Fitting a nanobody to a DUF393 domain-containing protein

Alanine and glycine give a binder little side chain to grip. At this site on a DUF393 domain-containing protein from Alphaproteobacteria, a helical patch of alanines and a phenylalanine lies near a strand with accessible backbone, bordered by acidic loops. A nanobody has to cover the nonpolar surface while accommodating the polar groups around it.

Target sequence: MPQLTIWYNTRCPVCDAGIDWQRNKLLALVKSGRIAFKDINEQPEALAAFGADVDDVRRRLHATDEDGQLITGADVALLLWKLTPGEGWLATLLGNRVLRPLTRFGYDRFADVLFAWNKRKGHW

Starting nanobody: QLQLVESGGGLVQAGGSLRLSCTASGSTATVGWFRQGPGKEREFVAVIDLIKRKIYYVDSVKGRFTISRDNAKNTLYLQMNSLKSEDTAVYYCAAVALENQHRLYWGKGTRVTVSS

Computed backbone of the complex, before any changes:
Amino acid sequence: MPQLTIWYNTRCPVCDAGIDWQRNKLLALVKSGRIAFKDINEQPEALAAFGADVDDVRRRLHATDEDGQLITGADVALLLWKLTPGEGWLATLLGNRVLRPLTRFGYDRFADVLFAWNKRKGHW
Amino acid sequence: QLQLVESGGGLVQAGGSLRLSCTASGSTATVGWFRQGPGKEREFVAVIDLIKRKIYYVDSVKGRFTISRDNAKNTLYLQMNSLKSEDTAVYYCAAVALENQHRLYWGKGTRVTVSS
Repeated sequence: MPQLTIWYNTRCPVCDAGIDWQRNKLLALVKSGRIAFKDINEQPEALAAFGADVDDVRRRLHATDEDGQLITGADVALLLWKLTPGEGWLATLLGNRVLRPLTRFGYDRFADVLFAWNKRKGHW
Repeated sequence: QLQLVESGGGLVQAGGSLRLSCTASGSTATVGWFRQGPGKEREFVAVIDLIKRKIYYVDSVKGRFTISRDNAKNTLYLQMNSLKSEDTAVYYCAAVALENQHRLYWGKGTRVTVSS
């Protein structure tokens, strides 16, 4: 069982490209089975136990860990930076106690715009 | 800490039926079942979302398995009918507590073996 599973939406071209880029930087962890990246469209009910559906993942990144914790939104991005060689400084900078609320706000605004754009383009 | 205790597992022949039970120690927002077959990852089977009042099943068990809940006993059931060898797994009760919906709690699991 992987230590961390990232749930994302492949029908969003921006999200798919961004996750692909980040996955390539984490290949050692992917190959060792410590991180998995999974398409919510292939398993729409995967997060139902947390009360989250496909639309929730379309709006925000989700992650689950081996302890049964659900992580969403900006905190997923911060976690991925922490785990990516050479990007830990981003997690430290943008995830500290002072800046984390602003990071979450910025992420949420970006994600809302991207969701609206995808809906307008008919990607699902 | 939400505690979950499963029971009802065992050995059954293909085509047979088995009912699993799970008792929760506290209030839940979701309750459900996962399973882990030999050499496989843990997979979703069925869940009741008590807030949204929705029931979800994985496609492979639709029409064969029925999830239900006895509110008075705070007990979740999984009625498994028309069992197949591929249903052989350890079945885990899972729940999200009403007061903390970001953490999924697990039972210890109950083994179900379906013989040919």

All structures and binding outcomes described here came from computational prediction, not from measurement. Residues are numbered sequentially along each chain, with no antibody numbering scheme.

At the start, binder residues T30, F34, V47, Y56, V96 and L104 gathered around the target's helical A48, A49 and F50. Binder H102 and L104 made backbone hydrogen bonds to target strand residues L70 and G68, respectively. Each round was built on and compared with the current lead, the best design up to that point.

Round 1. Q101R, in the binder's CDR3 loop, was predicted to improve binding and was carried forward. The glutamine had only grazed target F50, and the arginine grazed F50 and L70. Positive charge may suit this acidic site, but such marginal contacts did not explain the gain.

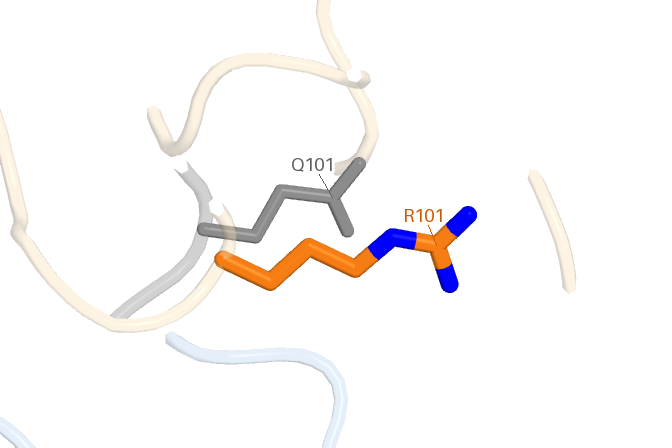
Q101R, with the old side chain gray and the new one orange; target residues, blue in close-ups, are too distant to appear here. The close-ups each come from a single predicted structure, whose polar contacts are dashed; the text follows the consensus of the predictions, so the two can differ.

Round 2. With V47M in the binder's framework, predicted binding was weaker. Both side chains rested against target A48 and A49, but binder Y56 lost its contact with target E45. The longer methionine may have crowded a spot that valine already filled.

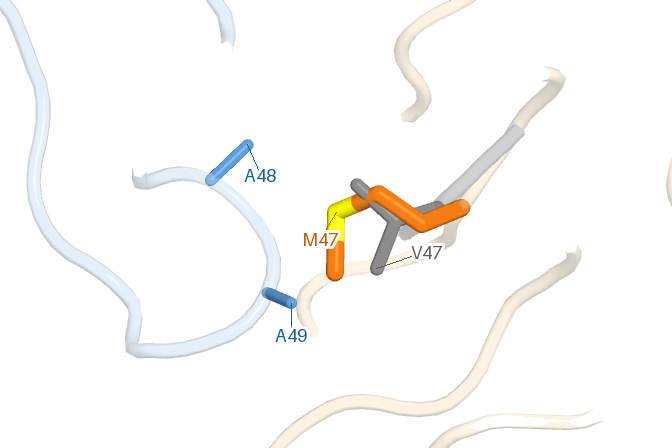
V47M beside target A48 and A49.

Round 3. Pairing V47M with Y56F lowered predicted affinity. Methionine still met the target alanines, and phenylalanine kept tyrosine's contacts with target E45 and A48. Elsewhere, binder K52 lost a salt bridge to target D56, and binder R103 came away from target Q69. Removing the tyrosine hydroxyl did not rescue the methionine variant.

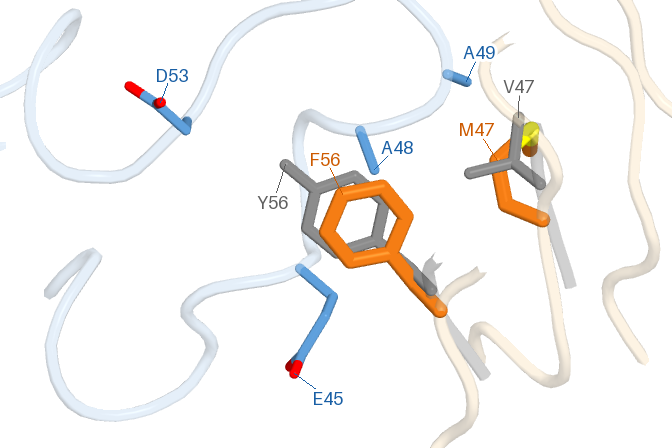
Y56F and V47M with target E45, A48, A49 and D53.

Round 4. R101K and R103G together were predicted to impair binding. K101 found no steady partner, while G103 replaced arginine's packing against target Q69 with faint contacts. Binder F44 lost touch with target E45, and binder H102 lost a hydrogen bond to target L70. Glycine may have loosened CDR3, though neither substitution was tested alone.

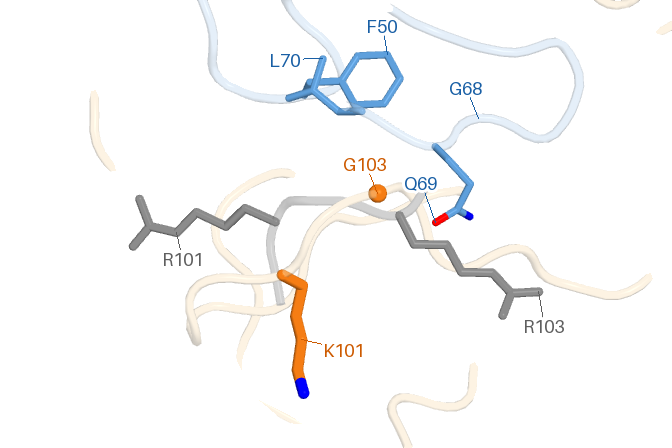
R103G and R101K with target F50, G68, Q69 and L70.

Round 5. K52Y, in CDR2, made predicted binding far weaker. In the current lead, the lysine hydrogen-bonded to the backbone of target G51 and formed salt bridges with target D53 and D56. The variant could not be placed reliably on the target, suggesting that a neutral ring was a poor replacement for a flexible, charged amine.

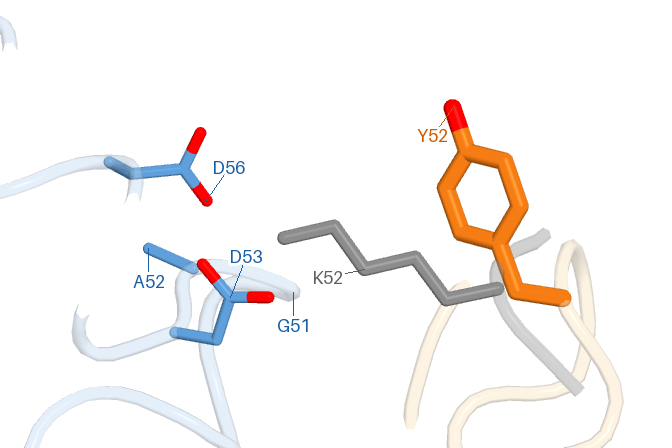
K52Y near target G51, A52, D53 and D56.

Round 6. The combination of K52A and R101T was predicted to be strongly deleterious, leaving no dependable binding arrangement. R101 had been peripheral, whereas alanine could reproduce none of lysine's polar side-chain contacts. Given round 5, losing K52 was the likelier cause.

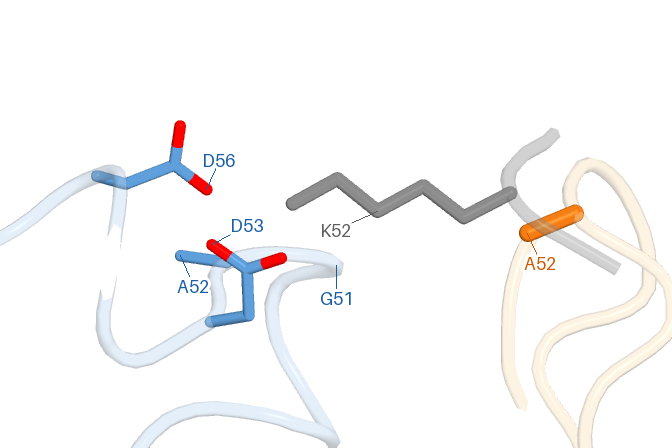
K52A near target G51, A52, D53 and D56.

Round 7. Y56L with R103H was predicted to be neutral, so the current lead stayed. Leucine only brushed target E45 and A48, where tyrosine had packed. Histidine kept the contact with target Q69 and added a hydrogen bond to it. The effects could have been small or could have cancelled.

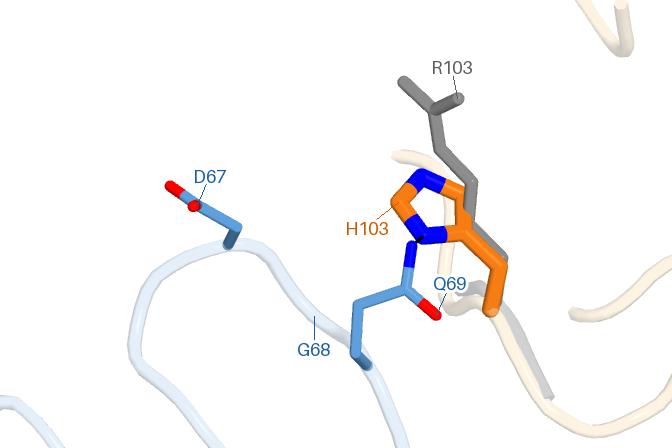
R103H alongside target D67, G68 and Q69.

Round 8. When V47D accompanied R103H, predicted affinity fell sharply, and no trustworthy complex emerged. Histidine had been tolerated in round 7, which pointed to the aspartate. Burying a carboxylate where valine met the methyl groups of target A48 and A49 would probably strip away its water without compensation.

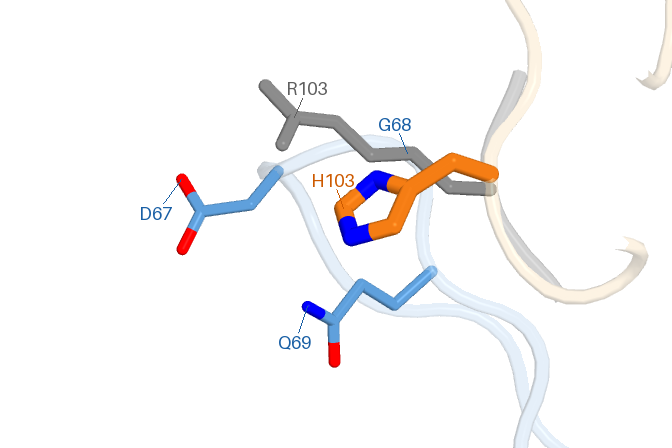
R103H with target D67, G68 and Q69.

Round 9. V96R, at the base of CDR3, left predicted binding about the same and was not kept. Arginine preserved valine's contact with target F50 and added a hydrogen bond to its backbone. Binder E41 gained contact with target P2, while binder K52 lost its bridge to target D56. The extra hydrogen bond brought no net advantage.

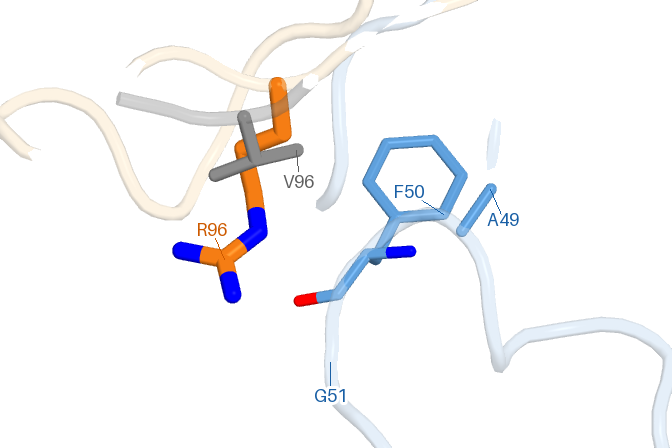
V96R beside target A49, F50 and G51.

Round 10. R101P plus H102N had little effect on predicted affinity, and the lead was unchanged. Proline remained peripheral. Asparagine retained the backbone pairing with target L70, which needs no particular side chain, and traded histidine's additional bond there for a backbone bond to target Q69. Binder R103 gained a hydrogen bond to target D67, but binder K52 lost its salt bridges and binder D59 approached the like-charged target E45.

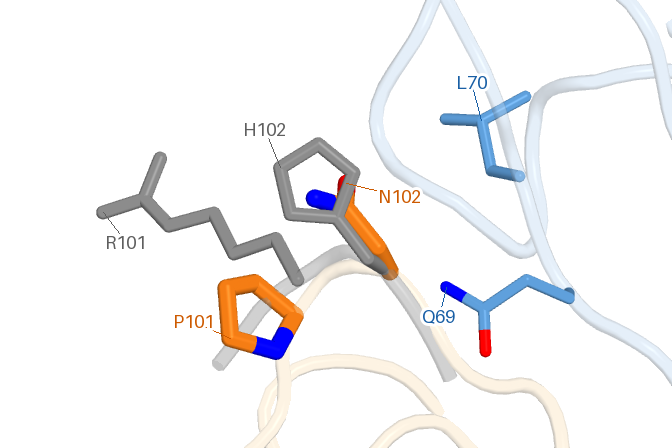
H102N and R101P with target Q69 and L70.

Round 11. With T30Y in CDR1, the modelled interface deteriorated severely. Threonine had nestled against target A49 and hydrogen-bonded to its backbone, while the tyrosine variant had no convincing placement. The ring was probably too large for so close an approach.

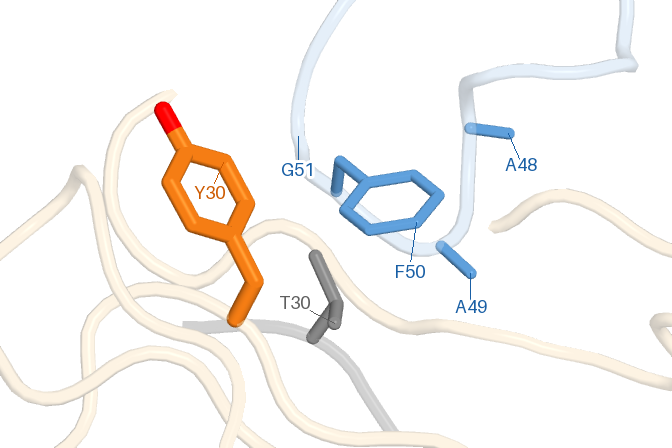
T30Y beside target A48, A49, F50 and G51.

Round 12. V47N and L104I were predicted to impair binding greatly, and the complex became uncertain. Asparagine put a polar amide where valine had covered the target alanines. Isoleucine moved a branch next to the backbone at a position that had touched target A49 and F50 and paired with G68. Either could have been responsible.

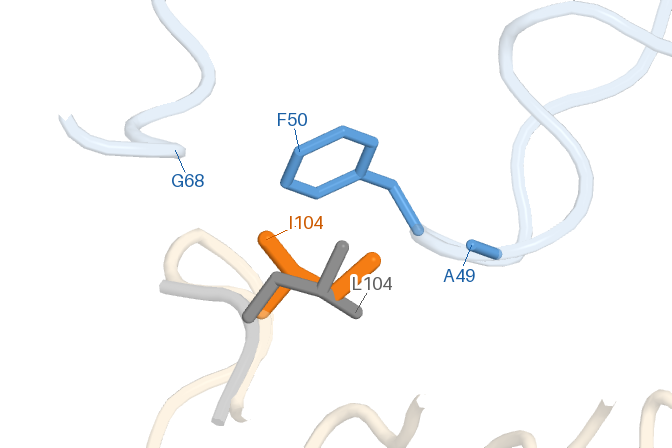
L104I with target A49, F50 and G68.

Round 13. Y56L alone was predicted to be neutral and was not adopted. Tyrosine's packing against target E45 and A48 dwindled to a light touch on A48, so the aromatic ring appeared dispensable. This also suggested that R103H had contributed little in round 7.

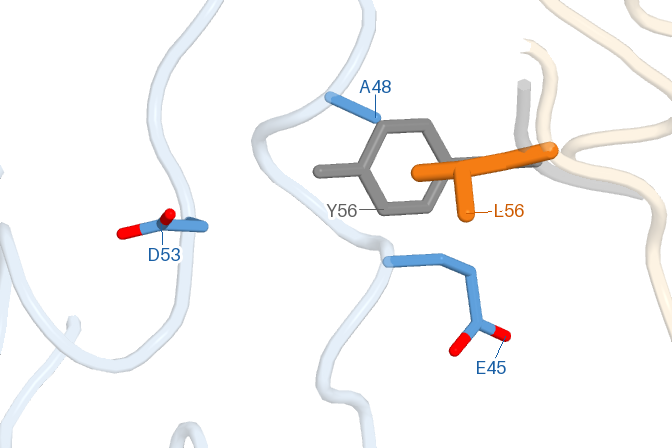
Y56L near target E45, A48 and D53.

Round 14. After D49G and Y56R, predicted binding was much weaker, with no reliable geometry to inspect. Binder D49 had only skimmed target G51, but glycine might have destabilized the start of CDR2. Alternatively, arginine might have fitted poorly where tyrosine met target E45 and A48. The pairing left the cause unresolved.

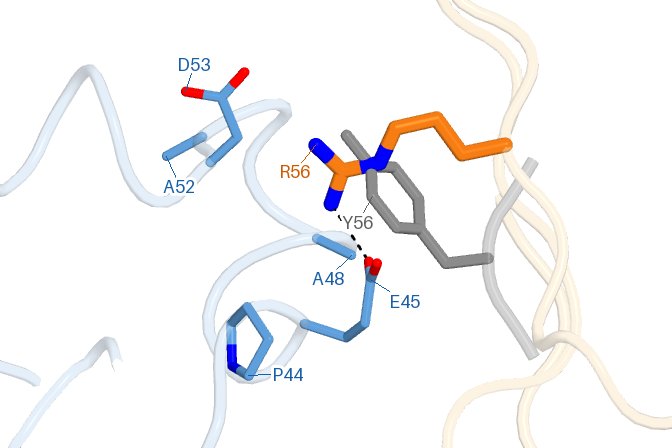
Y56R among target P44, E45, A48, A52 and D53.

Round 15. T30S with R103K raised predicted affinity, and both joined the current lead. Serine kept threonine's packing and hydrogen bond at target A49, while lysine exchanged contact with target Q69 for a hydrogen bond to the backbone of target D67. Binder V96 reached target A49, and binder H102 bonded to target Q69. The gain came although binder F34 left A49, K52 lost its salt bridges and D59 neared target E45. Neither substitution could be credited alone.

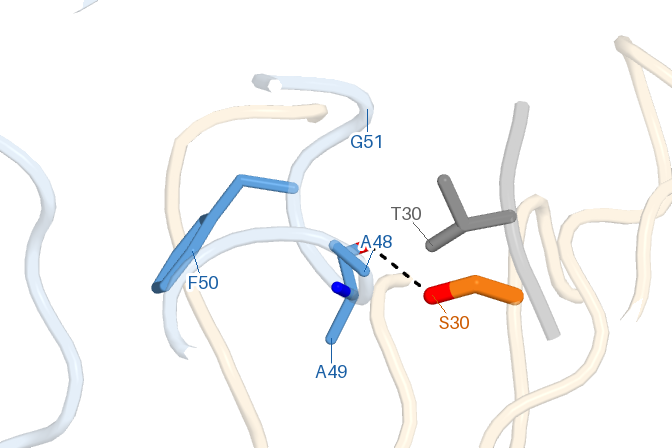
T30S beside target A48, A49, F50 and G51.

Round 16. V96A and R101L were predicted to be beneficial and were retained. Alanine only grazed target A49, where valine had met both A49 and F50, and leucine stayed at the fringe of F50. Elsewhere, binder F34 and L104 gained packing against target A49 and binder K103 against target Q69, although binder H102 lost its bond to Q69. The pair may have let neighboring residues settle closer.

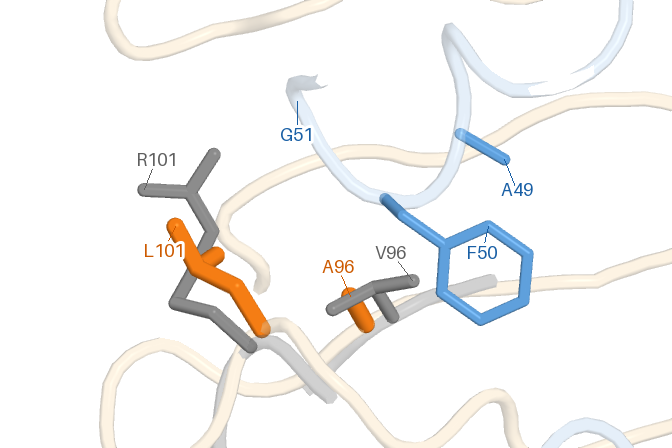
V96A and R101L with target A49, F50 and G51.

The best design came from round 16 and differed from the start by T30S, V96A, Q101L and R103K. Its predicted binding was far stronger than the starting nanobody's, and its interface was modelled with confidence.

Final nanobody: QLQLVESGGGLVQAGGSLRLSCTASGSTASVGWFRQGPGKEREFVAVIDLIKRKIYYVDSVKGRFTISRDNAKNTLYLQMNSLKSEDTAVYYCAAAALENLHKLYWGKGTRVTVSS

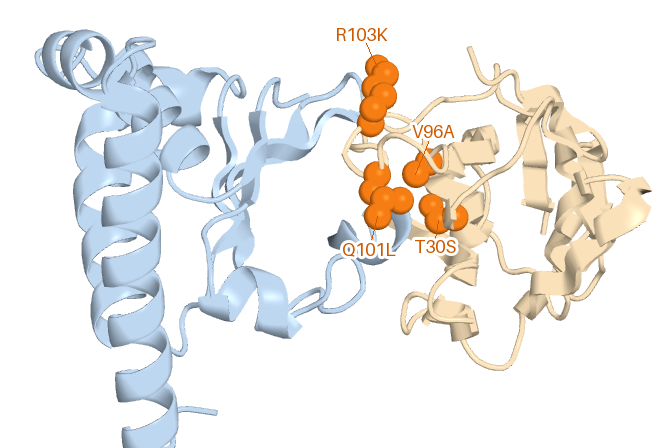
The final complex, with the target pale blue, the binder pale orange and side chains that differ from the start as orange spheres.

For this target, the predictions favored close nonpolar coverage of A48, A49 and F50 by binder F34, V47 and L104, along with backbone pairing from binder positions 102 and 104 to the target strand. They also favored a small hydroxyl-bearing residue at binder position 30 and lysine at 52, whose hydrogen bond to target G51 persisted when its salt bridges did not. Lysine at 103, alanine at 96 and leucine at 101 did best, though only as parts of paired substitutions, and position 56 accepted tyrosine or leucine. The predictions argued against a bulky ring at 30, methionine at 47 and replacing K52. With less certainty, because the evidence came from pairs, they also disfavored polar residues at 47 and glycine at 103.